Interviewer: The target is pyridoxamine 5'-phosphate oxidase from Actinomycetes, with this sequence: MSKTIGSAIPTAVLDMLTAREGDGAEGPCIIVITIDPDGQPRPCLLSPGELLVVDDQQLRAAVWPGSRTTANLDRGAAVLITVAAPPEVFHLRAIAERLPDAPDSELARFTFTINSVERDGHEGLPVTAPMWFAATAEARQEVLAMWEEQRRALRH

The starting minibinder is: SSSSEEEELAEEQAKKMARYFERRKDRILKELKEASDSETKAELKQRLIFLLEFAKSIQEGFFAENDVSSSSVSEIFSEVIQNLMKEIVKN

Modelled complex:
Amino acid sequence: MSKTIGSAIPTAVLDMLTAREGDGAEGPCIIVITIDPDGQPRPCLLSPGELLVVDDQQLRAAVWPGSRTTANLDRGAAVLITVAAPPEVFHLRAIAERLPDAPDSELARFTFTINSVERDGHEGLPVTAPMWFAATAEARQEVLAMWEEQRRALRH
Amino acid sequence: SSSSEEEELAEEQAKKMARYFERRKDRILKELKEASDSETKAELKQRLIFLLEFAKSIQEGFFAENDVSSSSVSEIFSEVIQNLMKEIVKN
Repeated sequence: MSKTIGSAIPTAVLDMLTAREGDGAEGPCIIVITIDPDGQPRPCLLSPGELLVVDDQQLRAAVWPGSRTTANLDRGAAVLITVAAPPEVFHLRAIAERLPDAPDSELARFTFTINSVERDGHEGLPVTAPMWFAATAEARQEVLAMWEEQRRALRH
Repeated sequence: SSSSEEEELAEEQAKKMARYFERRKDRILKELKEASDSETKAELKQRLIFLLEFAKSIQEGFFAENDVSSSSVSEIFSEVIQNLMKEIVKN
């Protein structure tokens, strides 16, 4: 039921990924899938502070240096990014490349170059809501601070 | 490659993660020293508590995702967590 629609990130996805929610620590929950050494898919979740839109064919991501997702990205370049932009879901296929570390940031940085976009859905069954992060009250201020710092690192 | 090469990589990664948490802790402590009102101080203490819980979560994820664990890697994470706990109790 998915259909390839090109290699440009759809405007609905770009708008979602670049939207600011004021001072709230909330935003889209983006699924990123990589491949483990045994060939199994490995999902991880990225938050708004961990993903930056460069243009309609390039994203940047910040990930923890000790995670299996980071190891997968370093070993093999294929990445699948799934995001719901109601009423549709989009699958972005990308090639990952490691970027040099940013000053004052311990996170690993990657660029994702999009080479295929698929639209997915079922006739008569619109998707009604994206996956969404909302920080707890006790985490809100630190999450906002972390997101600001991570976005600054990704812009370098 | 040998198991000592894997341990050296794991130590390097753990040290980067520990540096992240120590740097975030120090920034929060600096703001805490500069704060004059109780509401701001309470918010900063909540940030330390969250940072502690986040560090514990990262440590757990690191050990679950890496097959290599040594006393030095364990000590790196334990030191960060102990330092955060000490600062939370102090404040």

Designer: The structures and binding effects discussed here, however plausible, are computed rather than measured.

Interviewer: What does I58R do in the binder's second helix?

Designer: It is expected to enhance affinity, so it becomes the running best. Arginine rests against the target's W64, as isoleucine does. A long, positive side chain can suit an aromatic ring, which may explain the gain. Elsewhere, the binder's Q13 gains a hydrogen bond to the backbone of target G66, while its M17 and R24 lose contact with target G66 and A145, respectively.

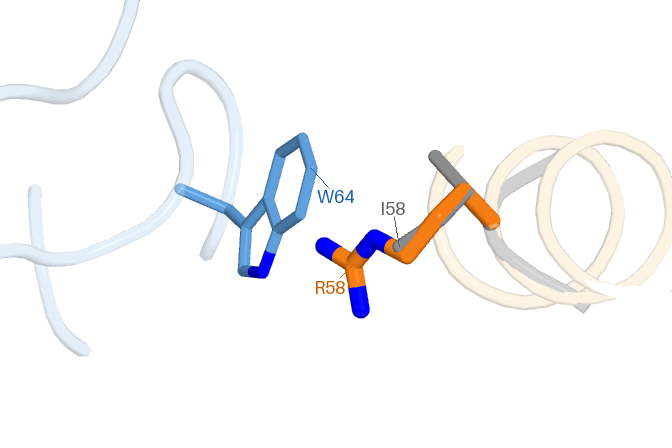
I58R beside target W64, with the old side chain in gray, the new one in orange and target residues in blue. Here and below, any dashes link polar atoms that lie close in one sampled model; only those that persist from model to model count as bonds in the text.

Interviewer: With R58 in place, what about F50K in the same helix?

Designer: That is predicted to be severely damaging. F50 lies against A139, E142, V143 and M146 on a target helix, and with lysine no reliable binding arrangement emerges. A flexible, charged chain is probably a poor cover for this largely nonpolar patch.

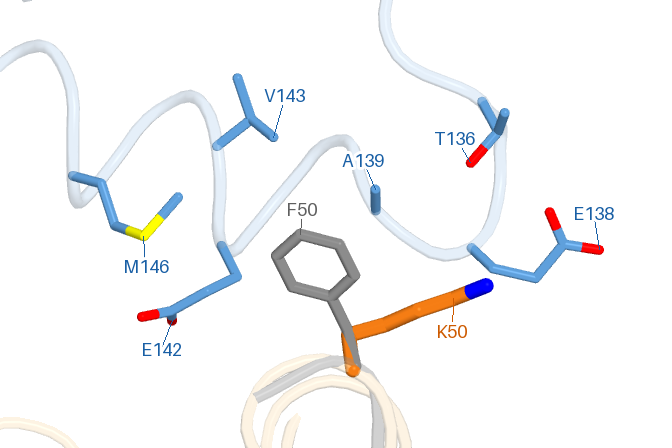
F50K overlaid on the earlier pose, near target A139, E142, V143 and M146.

Interviewer: And Q13F, in the first helix?

Designer: Predicted binding is essentially unchanged, so Q13 stays. Both side chains touch the target's loop residues P65 and G66, but phenylalanine cannot keep the hydrogen bond to the G66 backbone. That bond appears dispensable.

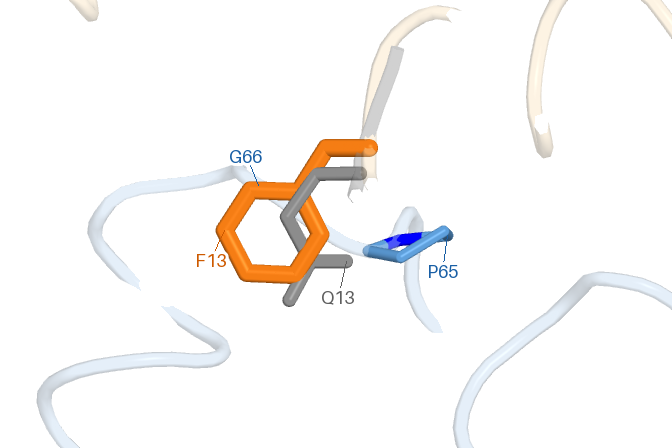
Q13F beside target P65 and G66.

Interviewer: How does R47K fare in the second helix?

Designer: It is predicted to diminish binding sharply. R47 leans on the target's Q141 and E142 and forms a salt bridge with E142, whereas the lysine design has no dependable pose. The charge is the same, so arginine's reach or its broad hydrogen-bonding tip probably matters.

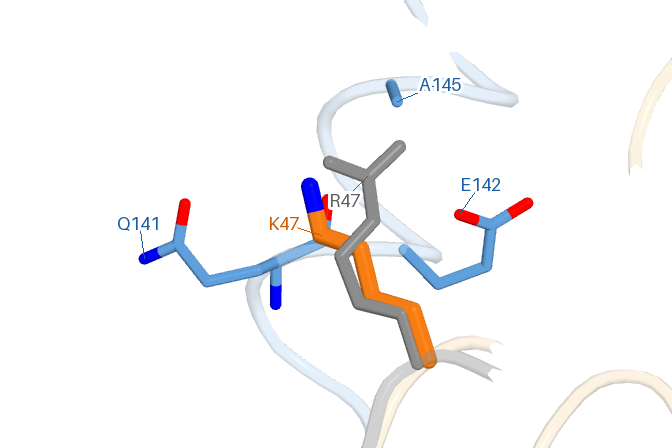
R47K overlaid on the earlier pose, near target Q141, E142 and A145.

Interviewer: What happens with R24Y in the first helix?

Designer: Predicted binding is greatly reduced. R24 forms salt bridges with both E142 and E149 of the target. Neutral tyrosine can make neither, which may be why the model cannot place this binder with confidence.

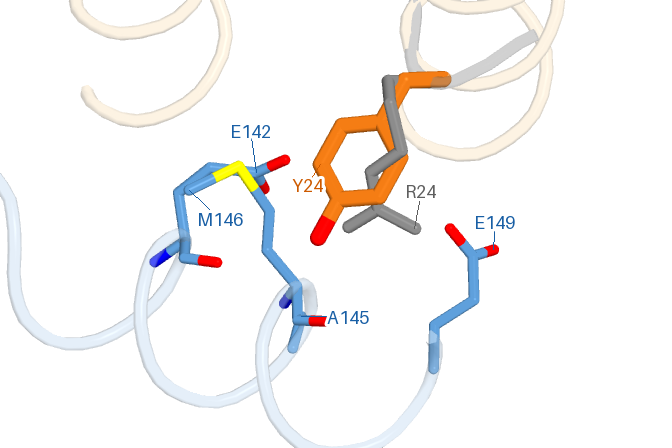
R24Y overlaid on the earlier pose, near target E142, M146 and E149.

Interviewer: What about E65W, at the end of the second helix?

Designer: The edit is predicted to be harmful. The binder's E65 touches target R68 and makes two hydrogen bonds with it, one through its own backbone and one to the target's. Tryptophan keeps the contact but loses both bonds, suggesting that bulk cannot replace polar pairing here.

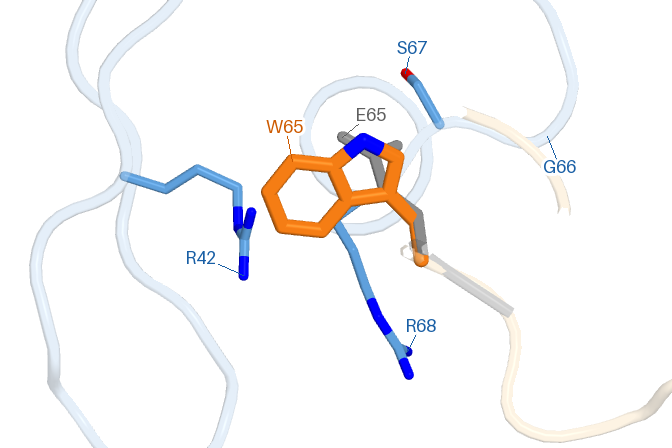
E65W near target G66, S67 and R68.

Interviewer: And R19M in the first helix?

Designer: It is predicted to be harmless, with no real gain, so it is not kept. Methionine sits against the target's E106 just as arginine does. Positive charge seems optional for this contact.

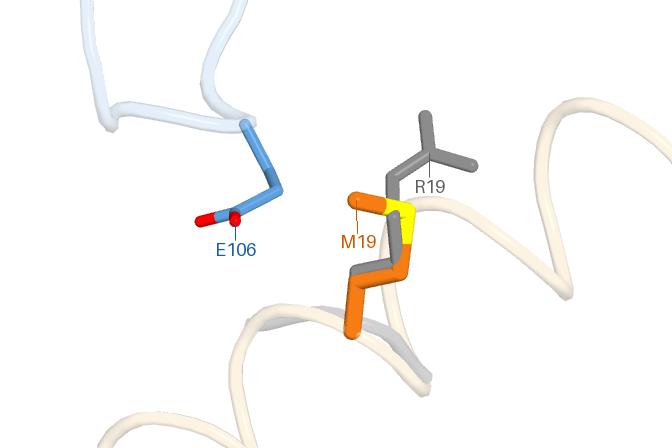
R19M beside target E106.

Interviewer: What does F50H do?

Designer: It is expected to reduce affinity drastically, leaving no trustworthy pose. Histidine is aromatic, but smaller and more polar than phenylalanine. Together with the lysine result, this suggests that the patch around target V143 and M146 needs a large hydrophobic partner.

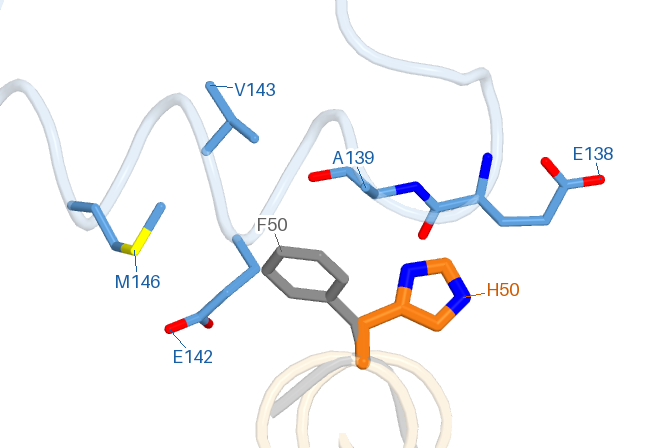
F50H near target A139, E142, V143 and M146.

Interviewer: And R24E?

Designer: This is predicted to be very harmful, and the binder's placement becomes uncertain. Glutamate would put negative charge beside the target's E142 and E149. Since neutral tyrosine also fares badly, losing the two salt bridges may be enough, even without repulsion.

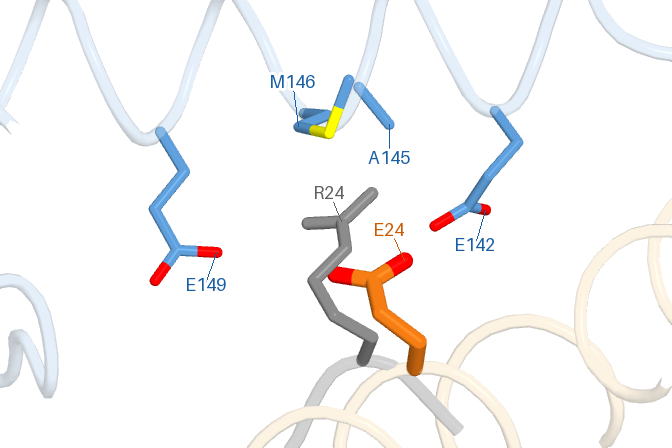
R24E near target E142, M146 and E149.

Interviewer: How does the combination R23K/R47E/E65P come out?

Designer: Predicted binding falls steeply, with no convincing pose. In the running best, R23 bridges target E106 and E149, R47 pairs with target E142, and E65 hydrogen-bonds to target R68. The edits shorten the first side chain, reverse the second's charge and remove the third's backbone hydrogen-bond donor. Any of them could contribute.

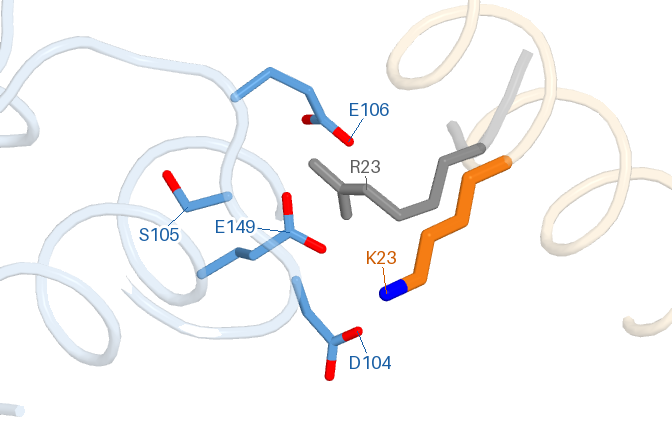
R23K overlaid on the earlier pose, near target D104, E106 and E149.

Interviewer: What about R19K/E43Q/E65D?

Designer: Together they are predicted to be advantageous, and all three enter the running best. K19 still touches target E106. In the second helix, Q43 loses the steady contact that glutamate has with target Q141. D65 keeps the contact with target R68 and the bond to its backbone, and now touches S67, but drops the bond made through its own backbone. The binder's Q13 also loses its hydrogen bond. Removing a negative charge near the acidic target helix might help, but no single edit can be credited.

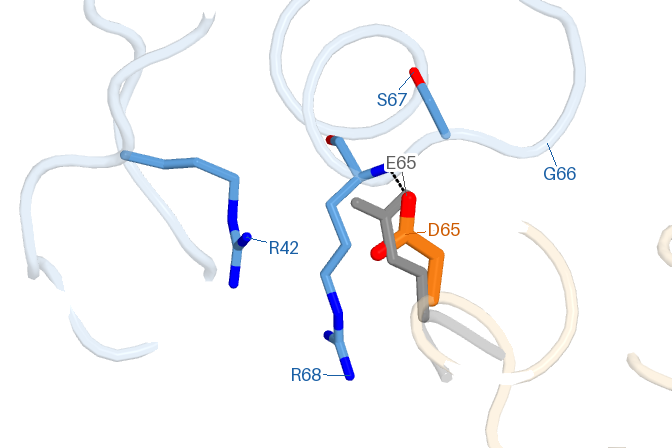
E65D near target G66, S67 and R68.

Interviewer: On that design, what does K16R do in the first helix?

Designer: Predicted binding stays about level, so K16 remains. Either residue touches target P65, forms a salt bridge with D101 and sits near the like charge of R98. Arginine adds a hydrogen bond to the target's backbone at E106, without evident benefit.

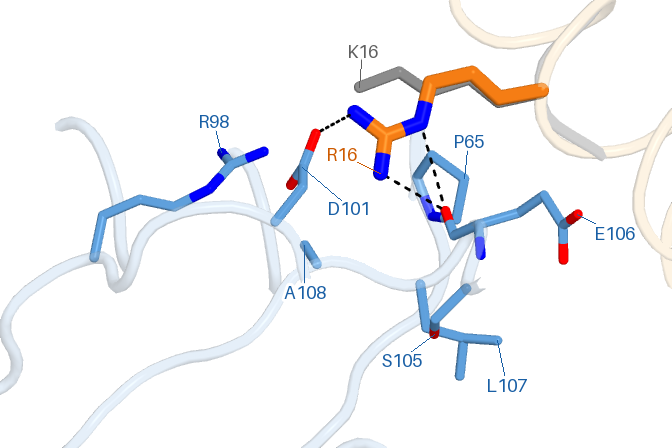
K16R among target P65, R98, D101 and E106.

Interviewer: And R27K, further along that helix?

Designer: It is predicted to boost binding and joins the running best. Lysine keeps arginine's salt bridge with target E149, so the contacts do not explain the gain. Unlike position 47, this site accommodates the swap.

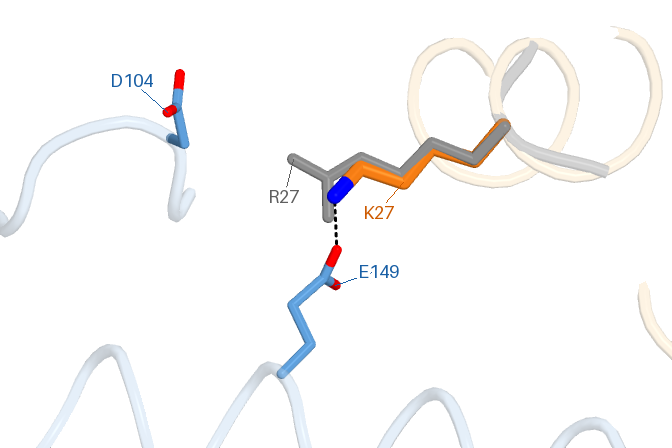
R27K near target D104 and E149.

Interviewer: What is the outcome of K16R/M17F/R23Y?

Designer: The set is expected to reduce affinity greatly. R16 adds a salt bridge to target E106 and hydrogen bonds to the backbone of E106 and L107. F17 presses on target W64 and P65, which methionine only grazes. Y23 touches and hydrogen-bonds to target E149, but arginine's salt bridges to E106 and E149 are gone. That loss is a plausible cause, though M17F is not ruled out.

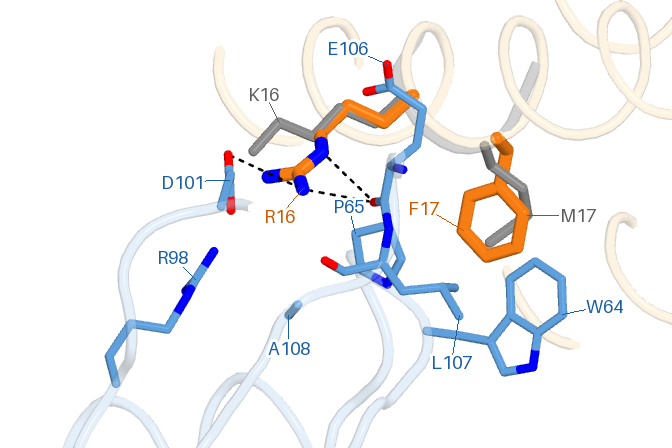
K16R and M17F near target W64, P65, D101, E106 and L107.

Interviewer: What about K16R alone, now that K27 is present?

Designer: It is predicted to be tolerated but no better, and is left out. Arginine keeps lysine's contacts, touches target E106 and bonds to the backbone of E106 and L107. This points to M17F, R23Y or the combination as the problem in the previous design.

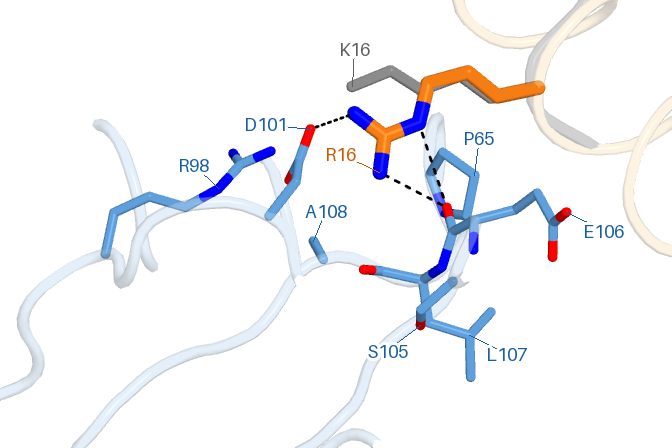
K16R near target P65, D101, E106 and L107.

Interviewer: And E87A, in the third helix?

Designer: Predicted binding is about the same, so E87 stays. Neither residue makes lasting contact with the target. The binder's R23 picks up a hydrogen bond to the backbone of target D104, to no apparent effect.

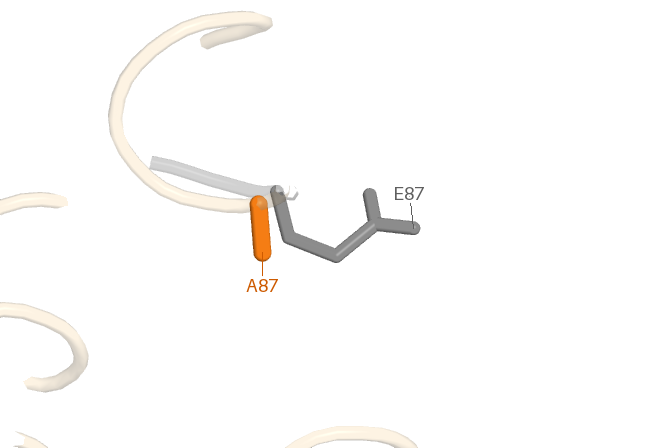
E87A, with no target residue close enough to be drawn.

Interviewer: How does Q13L fare?

Designer: It is predicted to be harmless, though not helpful enough to keep. Leucine touches target P65 and G66, as glutamine and phenylalanine do. This position seems to accept quite different side chains.

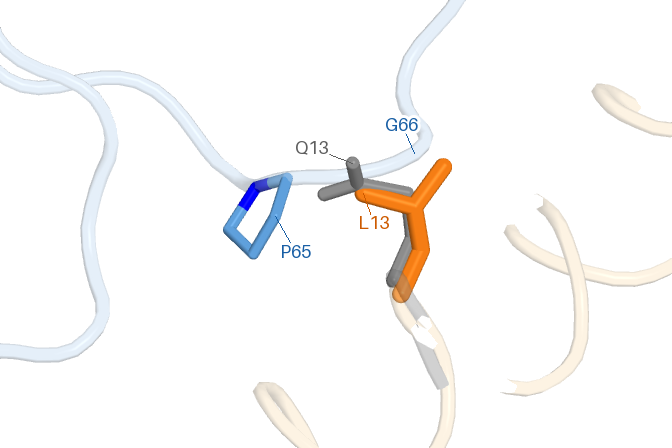
Q13L beside target P65 and G66.

Interviewer: What happens with K19N/F50E/N66Q?

Designer: They are predicted to be highly damaging, and the binder shifts on the target. N19 gains a hydrogen bond to target E106, but E50 touches only E138, leaving the patch that phenylalanine covers. In the loop after the second helix, Q66 loses asparagine's bond to the backbone of target G66. The binder's K16 also loses its salt bridge with target D101. The other results at position 50 make F50E a likely contributor, although it is not isolated here.

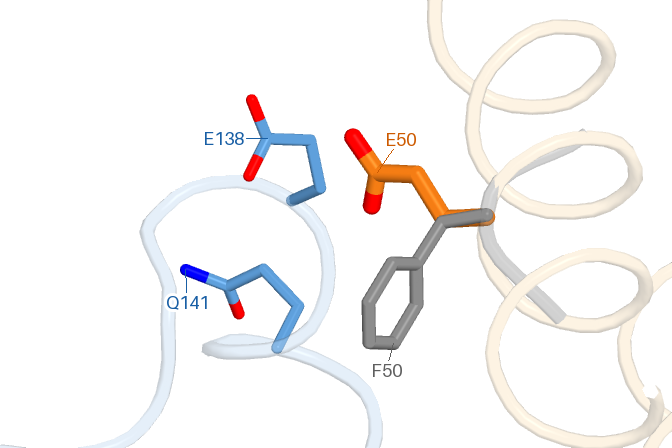
F50E near target E138 and Q141, with the old binder overlaid on the new pose.

Interviewer: Which design is best overall?

Designer: The one carrying R19K/R27K/E43Q/I58R/E65D, whose predicted binding is greatly improved over the start. In its confidently modelled complex, D65 also forms a salt bridge with target R68, and Q43 does touch target Q141. Its sequence is: SSSSEEEELAEEQAKKMAKYFERRKDKILKELKEASDSETKAQLKQRLIFLLEFAKSRQEGFFADNDVSSSSVSEIFSEVIQNLMKEIVKN

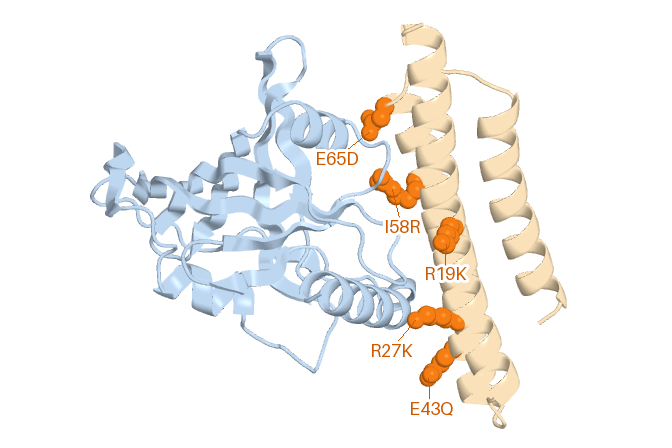
The whole final complex, with the target in pale blue, the binder in pale orange and side chains that differ from the start as orange spheres.

Interviewer: What does this target want from a binder?

Designer: The predictions favor positive side chains facing its acidic residues. Arginines at binder positions 24 and 47 pair with target E142, with R24 also reaching E149. R23 spans target E106 and E149, lysine at 27 meets E149, and either lysine or arginine at 16 meets D101.

They also favor phenylalanine at 50 over the target's A139, V143 and M146. The binder's Y20 and F54 lie against target W64 and M146, and arginine is preferred to isoleucine at 58 beside W64. At binder position 65, an acidic residue that can hydrogen-bond to target R68 looks suitable. Positions 13, 19 and 87 appear more forgiving.

The edits to avoid are polar or charged residues at 50, loss of positive charge at 24, even lysine at 47, and tryptophan at 65. Replacing R23 looks risky too, though that evidence comes only from combined edits.